# Reading an interface: a minibinder against yeast EUG1

The target is a thioredoxin domain of EUG1, a protein disulfide-isomerase from Saccharomyces cerevisiae.

Target sequence: TPGSDLLVLTEKKFKSFIESHPLVLVEFFAPWCLHSQILRPHLEEAASILKEHNVPVVQIDCEANSMVCLQQTINTYPTLKIFKNGRIFDGQVYRGVKITDEITQYMIQLYE

Starting binder, 63 residues with three helices: GEYVMTEDERELFEDMLEVYLDKIRNGEITLEELEEYLRKYGELGNRAAAEFVMREFREALAQ

In silico complex, binder last:
């Protein structure tokens, strides 16, 4: 979204983006999904906070990018995955509470 | 098959094929678990892509 620190990523750029960053949070979502819509403002706020820590927060629309979502074994929306050290097949599902403070505290711990 | 991959999709698919075949051969996942995921994905999203991928894994393991 314009003016947001929450980045939009496509399957064309997924691999290179993940491989070039030490720590990335990725939301896999569907635009029709209410839970994805409810998460959006929390994730936008988390993206702004985490930008100060050089942790990109990105989203991938699985309706438009089916193969990467299939590759990443996404079966519910939204799914938040954490990618460390550029390893695209070692992503870990974030299983905590999906609100700004919980997401940001968790991601900052990983950086340290 | 009838499903036609773009160049970007082909790269993602080939990486998936390599990694998940190793996982199946290592016992980290079973083919049945992967097939169940692909069926669920097909109901949620792109069924043609899921069916294509399922056939490719079955063919690769049958060698």
């Amino acid at each position: 979204t314009p003016g947001s620190d929450l980045l939009v990523l496509t399957e064309k750029k997924f691999k290179s983006f993940i491989e070039s960053h030490p720590l990335v949070l990725v939301e896999f979502f569907a635009p029709w999904c209410l839970h994805s819509q409810i998460l959006r403002p929390h994730l936008e706020e988390a993206a702004s906070i985490l930008k100060e820590h050089n942790v990109p927060v990105v989203q991938i629309d699985c309706e438009a990018n089916s193969m990467v979502c299939l590759q990443q074994t996404i079966n519910t929306y939204p799914t938040l995955k954490i990618f460390k050290n550029g390893r695209i097949f070692d992503g870990q599902v974030y299983r905590g509470v999906k609100i700004t403070d919980e997401i940001t505290q968790y991601m900052i711990q990983l950086y340290e | 098959g009838e499903y036609v991959m773009t160049e970007d999709e082909r790269e993602l698919f080939e990486d998936m094929l390599e990694v998940y075949l190793d996982k199946i051969r290592n016992g980290e996942i079973t083919l049945e678990e992967l097939e169940e995921y692909l069926r669920k994905y097909g109901e949620l999203g792109n069924r043609a892509a899921a069916e294509f991928v399922m056939r490719e894994f079955r063919e690769a393991l049958a060698q």

The site centres on a helical stretch of the target from Ser66 to Gln71, which presents the hydrophobic Met67 and Leu70. Around it lie the target's Glu11, Lys12 and Lys15, a loop from Thr73 to Tyr77, and Phe89.

Every structure and binding outcome here is predicted rather than measured. Each design is compared with the parent sequence, meaning the best one so far.

## 1. Ala50 to Gly

Grafting Ala50 to Gly onto the parent sequence loosens its predicted grip on the target. Ala50, in the binder's third helix, only grazes target Leu70, and the glycine design cannot be placed reliably. So faint a contact explains little; glycine's flexibility may instead destabilize the helix. Alanine stays.

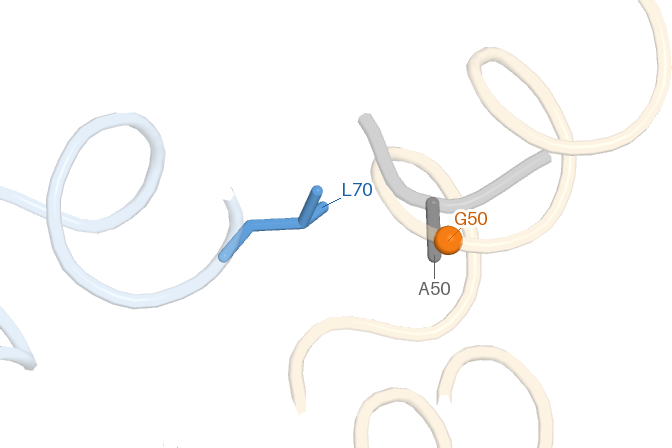
Binder Ala50 to Gly beside target Leu70, with the old side chain in gray, the new one in orange and target residues in blue. Here and below, any dashes link polar atoms that lie close in one sampled model; the text follows the consensus of the predictions, so the two can differ.

## 2. Val53 to Leu

Versus the parent sequence, Val53 to Leu is predicted to bind far worse. Valine, also in the third helix, rests against target Met67 and Leu70, whereas leucine yields no trustworthy complex. Both are hydrophobic, so the likely problem is fitting a larger side chain into this space. Valine is kept.

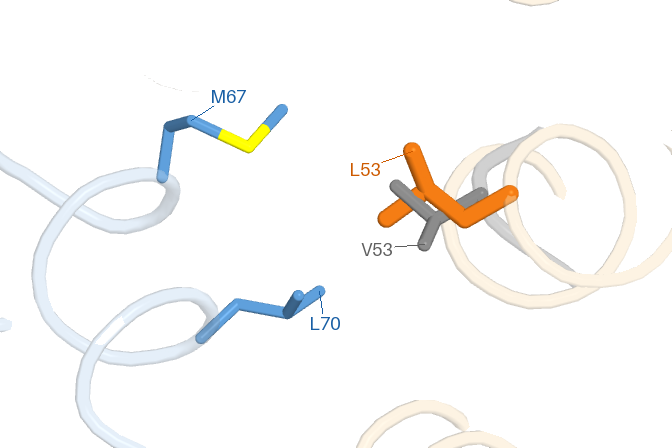
Binder Val53 to Leu, with target Met67 and Leu70.

## 3. Tyr41 to Gln

Tyr41 to Gln weakens predicted binding. From the second helix, the tyrosine hydrogen-bonds to the side chain and backbone of target Ser66 while covering Cys69 and Leu70. With glutamine, the binding arrangement is uncertain. An amide can form hydrogen bonds, but probably lacks the ring's reach and packing surface. The parent sequence stands.

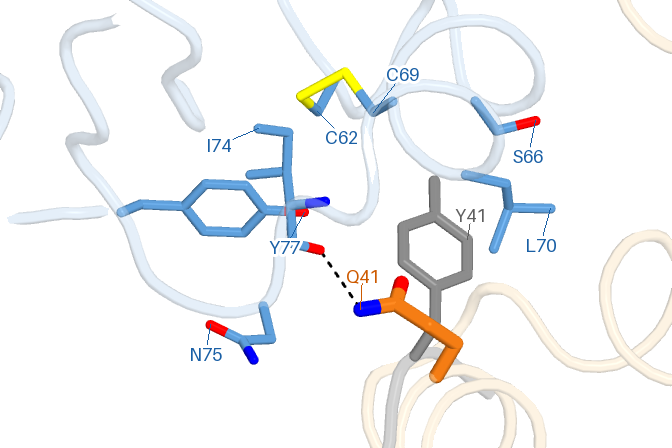
Binder Tyr41 to Gln among target residues including Ser66, Cys69 and Leu70.

## 4. Glu11 to Lys and Asp15 to Ala

Grafting Glu11 to Lys and Asp15 to Ala onto the parent sequence greatly loosens its modelled grip. Both acids, on the binder's first helix, form salt bridges with target Lys15, and Asp15 also touches target Phe89. No dependable complex emerges. Removing these acids and placing a positive charge near a lysine plausibly turns attraction into repulsion, though neither replacement is isolated. Both are dropped.

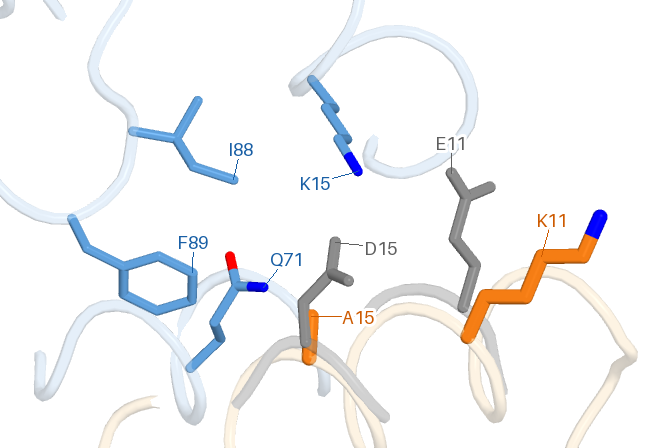
Binder Glu11 to Lys and Asp15 to Ala, laid onto the earlier design's pose near target Lys15 and Phe89.

## 5. Asn46 to His

Versus the parent sequence, Asn46 to His is predicted to bind far better. Asparagine, in a binder loop, scarcely reaches target Ser66. Histidine lies against that serine and hydrogen-bonds to both it and target Tyr77. Its ring can donate and accept hydrogen bonds, and seems well sized to span these hydroxyls.

Nearby, binder Tyr41 gains a hydrogen bond to the backbone of target Leu70, while binder Tyr37 loses those to the backbone of target Cys69 and Leu70. This design becomes the parent sequence.

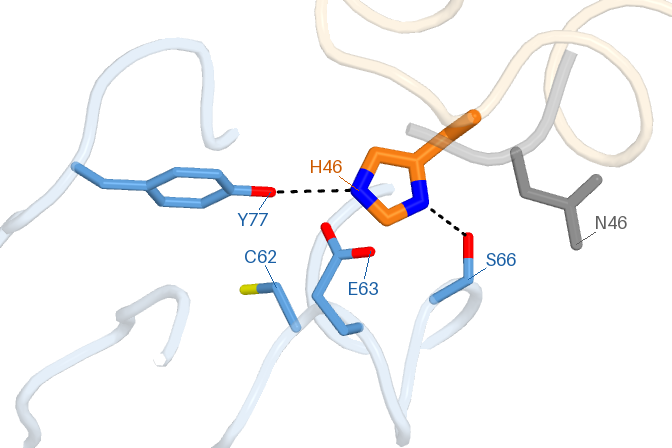
Binder Asn46 to His, with target Cys62, Glu63, Ser66 and Tyr77.

## 6. Glu9 to Leu

Glu9 to Leu sharply weakens predicted binding. This first-helix glutamate touches target Met67 and sits near the like charge of target Glu11. Leucine would seem to remove a repulsion and suit the methionine, yet the design finds no convincing placement. The contacts do not explain the loss, and glutamate remains.

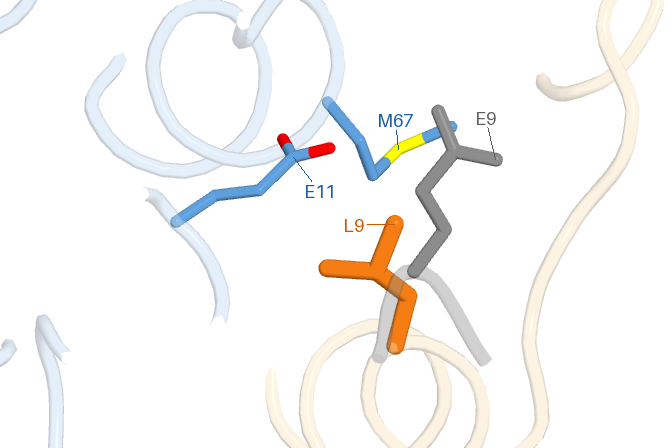
Binder Glu9 to Leu near target Glu11 and Met67.

## 7. Ala49 to Leu

Grafting Ala49 to Leu onto the parent sequence improves its predicted grip. Alanine, in the third helix, merely brushes target Ser66 and Leu70. Leucine settles against both and reaches Met67, probably filling spare room over the hydrophobic patch.

Binder Phe13 takes over from Tyr3 in touching target Met67, while binder Tyr41 and His46 lose hydrogen bonds to the side chain of target Ser66. Leu49 is carried forward with His46.

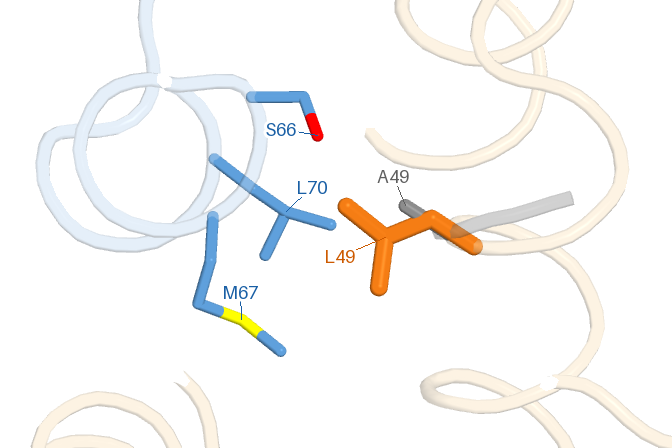
Binder Ala49 to Leu, with target Ser66, Met67 and Leu70.

## 8. Glu11 to Lys and Val53 to Leu

Versus the parent sequence, Glu11 to Lys with Val53 to Leu is expected to bind far worse. Binder Glu11 only skims target Lys15 in this parent, and lysine finds no lasting partner. Leu53 adds target Met67 to valine's contact with Leu70, but packing elsewhere on target Gln71, Thr73 and Asn75 disappears. Extra bulk may shift the binder, consistent with design 2, although the charge reversal could contribute. Neither is kept.

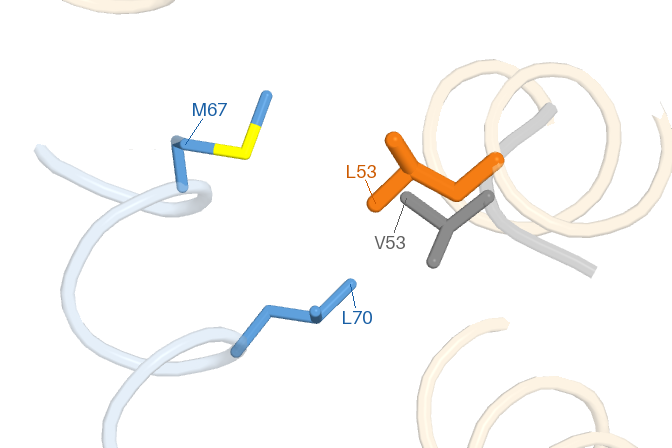
Binder Val53 to Leu beside target Met67 and Leu70.

## 9. Leu12 to Tyr and Tyr37 to Lys

Together, Leu12 to Tyr and Tyr37 to Lys improve predicted binding. In the first helix, Leu12 contacts target Glu11, Met67, Val68 and Gln71. Tyrosine gives up Met67, adds Phe14 and Lys15, and hydrogen-bonds to the target backbone at Glu11 and Lys15.

In the second helix, Tyr37 hydrogen-bonds to the backbone of target Cys69 and Ile74 and lies along Leu70 and the adjoining loop; lysine retains only target Thr73. Elsewhere, binder Lys40 meets target Asn75, and binder Tyr41 regains its bond to the Ser66 side chain. Credit cannot be divided between the replacements, and both enter the parent sequence.

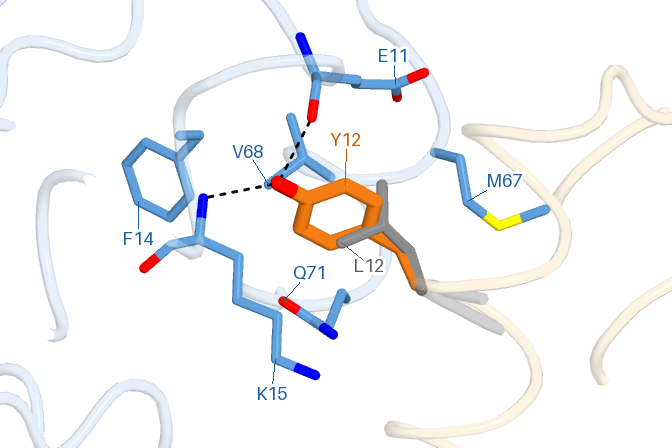
Binder Leu12 to Tyr, with target Glu11, Phe14, Lys15, Met67, Val68 and Gln71.

## 10. Tyr12 to Asn

Grafting Tyr12 to Asn onto the parent sequence leaves its computed grip about unchanged. Asparagine loses the ring's packing but preserves backbone hydrogen bonding with target Glu11 and Gln71, and adds a bond to the Glu11 side chain. Binder Asp8 and Glu9 also close against that glutamate. These contacts may compensate, suggesting that the ring is dispensable. With no clear gain, tyrosine stays.

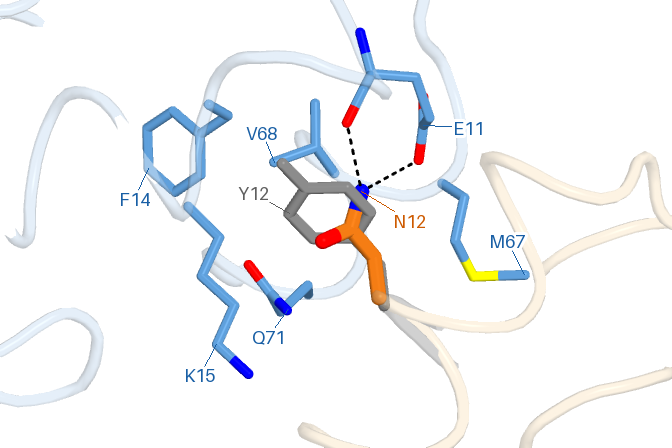
Binder Tyr12 to Asn among target residues including Glu11, Phe14, Lys15 and Gln71.

## 11. Glu9 to Arg and Tyr20 to Phe

Versus the parent sequence, Glu9 to Arg with Tyr20 to Phe is predicted to bind far worse. Arginine still touches target Met67, replaces the like-charge pairing with a salt bridge to target Glu11, and hydrogen-bonds to Ser66. In the first helix, Phe20 meets target Phe89 as tyrosine does.

However, binder Tyr41 loses its bond to the Ser66 side chain, and His46, which bonds to target Ser66 and Tyr77 in this parent, releases both. That disruption may outweigh the salt bridge, though either replacement could be responsible. Both are discarded.

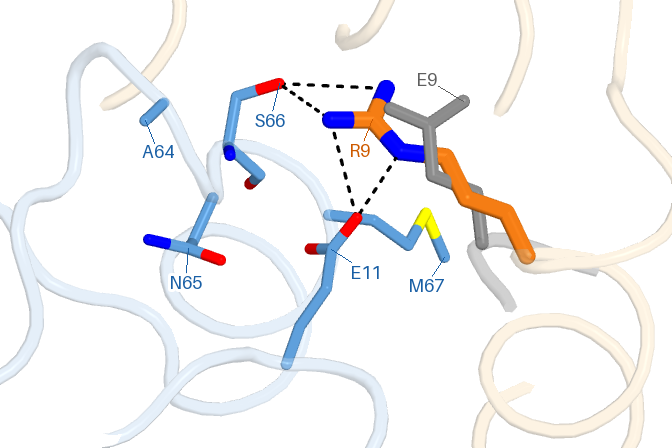
Binder Glu9 to Arg near target Glu11, Ser66 and Met67.

## 12. Tyr41 to Thr and Val53 to Ile

Tyr41 to Thr with Val53 to Ile greatly weakens modelled binding. Threonine stays against target Leu70 and Ile74 and bonds to the Ile74 backbone, but abandons Ser66 and Cys69. Isoleucine, like valine, touches target Leu70. Binder Glu11 also loses its salt bridge to target Lys15. A short residue at 41 and a larger one at 53 may each cost something, as in designs 3 and 2. Neither is adopted.

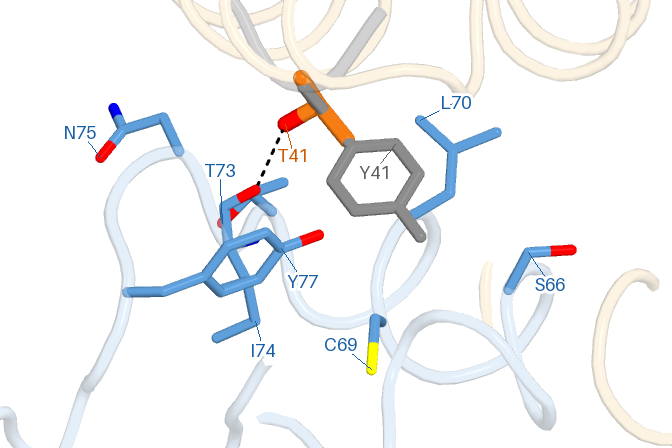
Binder Tyr41 to Thr among target residues including Ser66, Cys69, Leu70 and Ile74.

## 13. Met16 to Leu

Grafting Met16 to Leu onto the parent sequence loosens its predicted grip. Methionine extends from the first helix to target Leu70 and Gln71, while leucine reaches only Gln71. The longer, unbranched chain apparently gets to a hydrophobic surface that the branched one misses. Methionine is retained.

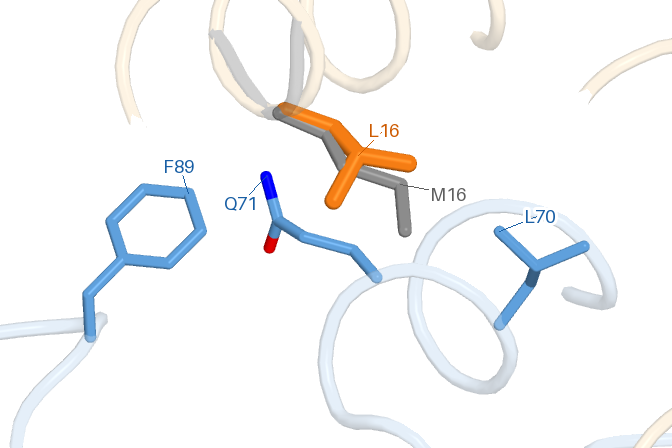
Binder Met16 to Leu, with target Leu70, Gln71 and Phe89.

## 14. Met16 to Leu and Leu44 to Lys

Versus the parent sequence, Met16 to Leu with Leu44 to Lys is expected to bind far worse. Met16 normally contacts target Leu70 and Gln71, and Leu44, in the second helix, lies against target Ile74, Asn75 and Tyr77. The new complex is too uncertain to interpret. The drop appears larger than with Met16 to Leu alone, suggesting an added cost for putting charge where leucine packs. Both are set aside.

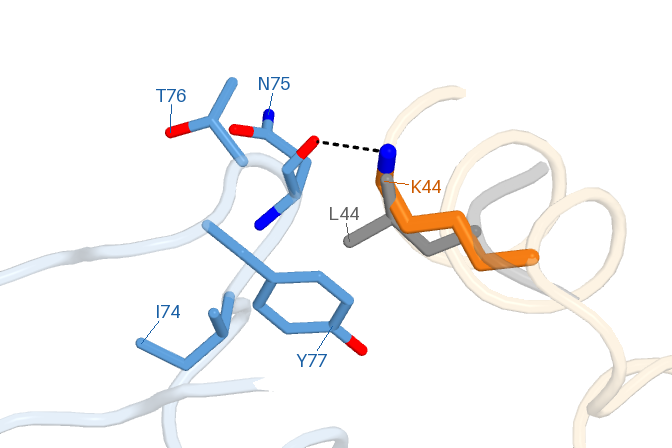
Binder Leu44 to Lys beside target Ile74, Asn75, Thr76 and Tyr77.

## 15. Asp15 to Leu and Lys40 to Gly

Asp15 to Leu with Lys40 to Gly strongly weakens predicted binding. Leucine keeps target Phe89 and adds Ile88, but forfeits the salt bridge to target Lys15, and binder Glu11 loses its bridge too. Lys40 rests on target Asn75, whereas glycine hardly meets that loop and may loosen the second helix. Binder Tyr12 also parts from target Gln71. Lost charge pairing and added flexibility are both plausible causes, and the parent sequence stands.

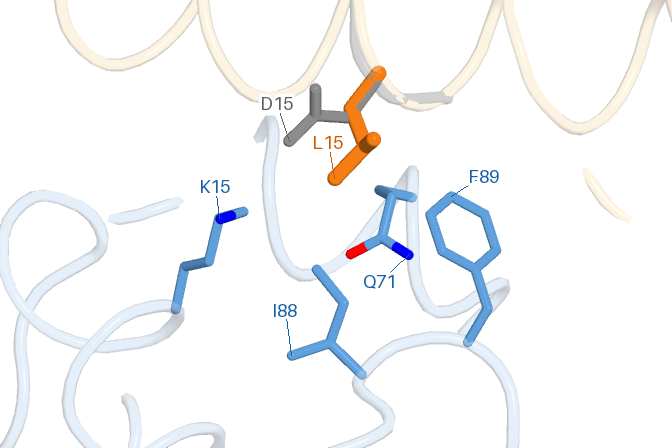
Binder Asp15 to Leu, with target Lys15, Gln71, Ile88 and Phe89.

## 16. Glu9 to Asn

Grafting Glu9 to Asn onto the parent sequence loosens its computed grip. Asparagine keeps the contact with target Met67 and removes the like charge near target Glu11, yet binder Tyr41 and His46 lose hydrogen bonds to the target's Ser66 side chain. Glutamate stays, although its own contacts do not show why it is preferred.

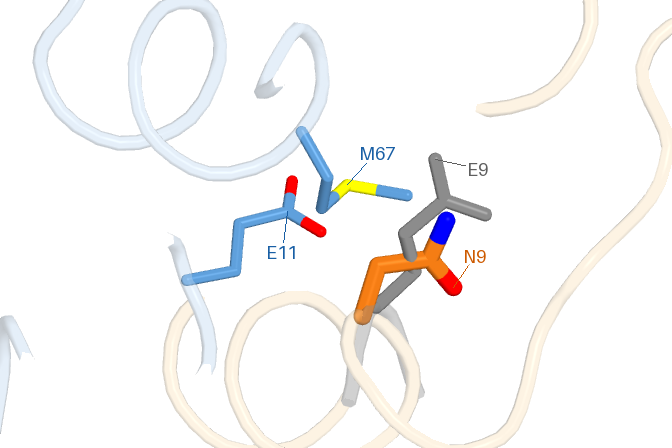
Binder Glu9 to Asn beside target Glu11 and Met67.

## 17. Tyr41 to Ser and Leu44 to Lys

Versus the parent sequence, Tyr41 to Ser with Leu44 to Lys is predicted to bind far worse. Serine touches target Thr73 and bonds to the Ile74 backbone, leaving Ser66, Cys69 and Leu70 behind. Lysine keeps target Asn75 and Tyr77 but loses Ile74. Together they probably strip too much hydrophobic packing from the second helix, and neither is carried forward.

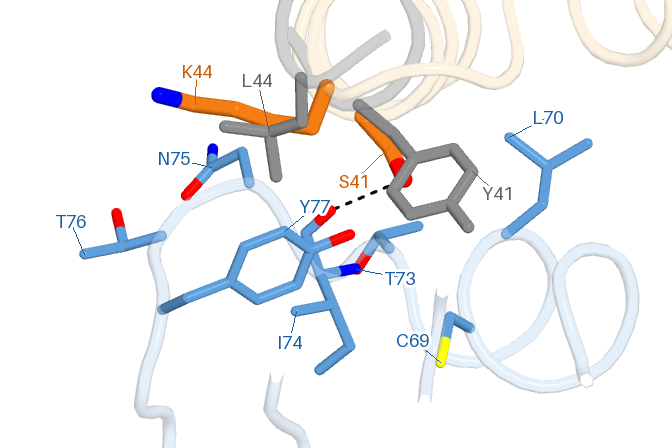
Binder Tyr41 to Ser and Leu44 to Lys, with target Cys69, Leu70 and Thr73 through Tyr77.

## 18. Glu11 to Asp and Leu44 to Tyr

Glu11 to Asp with Leu44 to Tyr greatly weakens predicted binding. The shorter aspartate keeps the charge but loses the salt bridge to target Lys15. Tyrosine trades target Ile74 for Trp32 and Thr76, and bonds to the backbone of Asn75 and Thr76. Meanwhile, binder His46 loses its hydrogen bonds to target Ser66 and Tyr77, and Tyr41 its bond to the Ser66 side chain. These losses may outweigh the new contacts, but neither replacement is tested alone. Both are dropped.

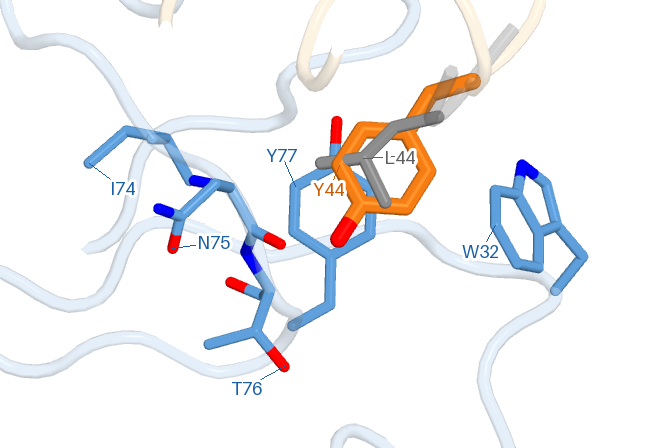
Binder Leu44 to Tyr, with target Trp32 and Ile74 through Tyr77.

## What the predictions favor

The best overall is design 9, predicted to bind far better than the start. It carries Leu12 to Tyr, Tyr37 to Lys, Asn46 to His and Ala49 to Leu.

Final sequence: GEYVMTEDEREYFEDMLEVYLDKIRNGEITLEELEEKLRKYGELGHRALAEFVMREFREALAQ

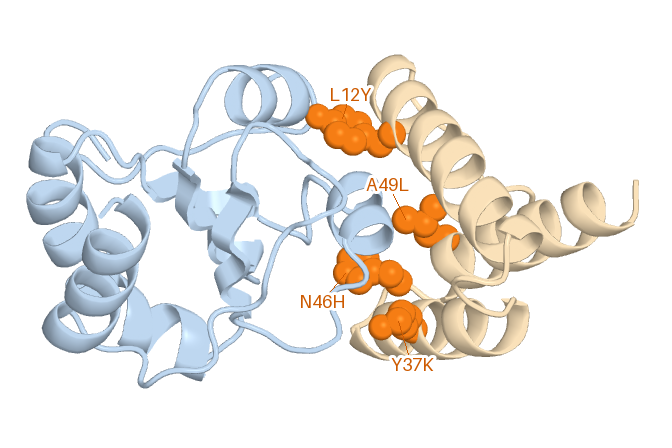
The whole final complex, with the target in pale blue, the binder in pale orange and side chains that differ from the start as orange spheres.

The predictions favor closely fitted hydrophobic cover for target Met67 and Leu70: leucine at binder position 49, flexible methionine at 16 and compact valine at 53. Beside this patch, they favor rings that can hydrogen-bond, with binder Tyr41 reaching target Ser66 and His46 spanning Ser66 and Tyr77, while Leu44 covers target Ile74.

Along the first helix, the favored designs keep binder Glu11 and Asp15 facing target Lys15, and retain Glu9 despite its apparent repulsion. Position 12 accepts tyrosine or asparagine, both of which bond to the backbone of target Glu11.

The predictions discourage glycine in the helices, extra bulk at 53, shorter side chains at 41, lysine at 44 and loss of the acids facing target Lys15. They also caution against new contacts that come at the expense of the hydrogen bond between binder His46 and target Tyr77.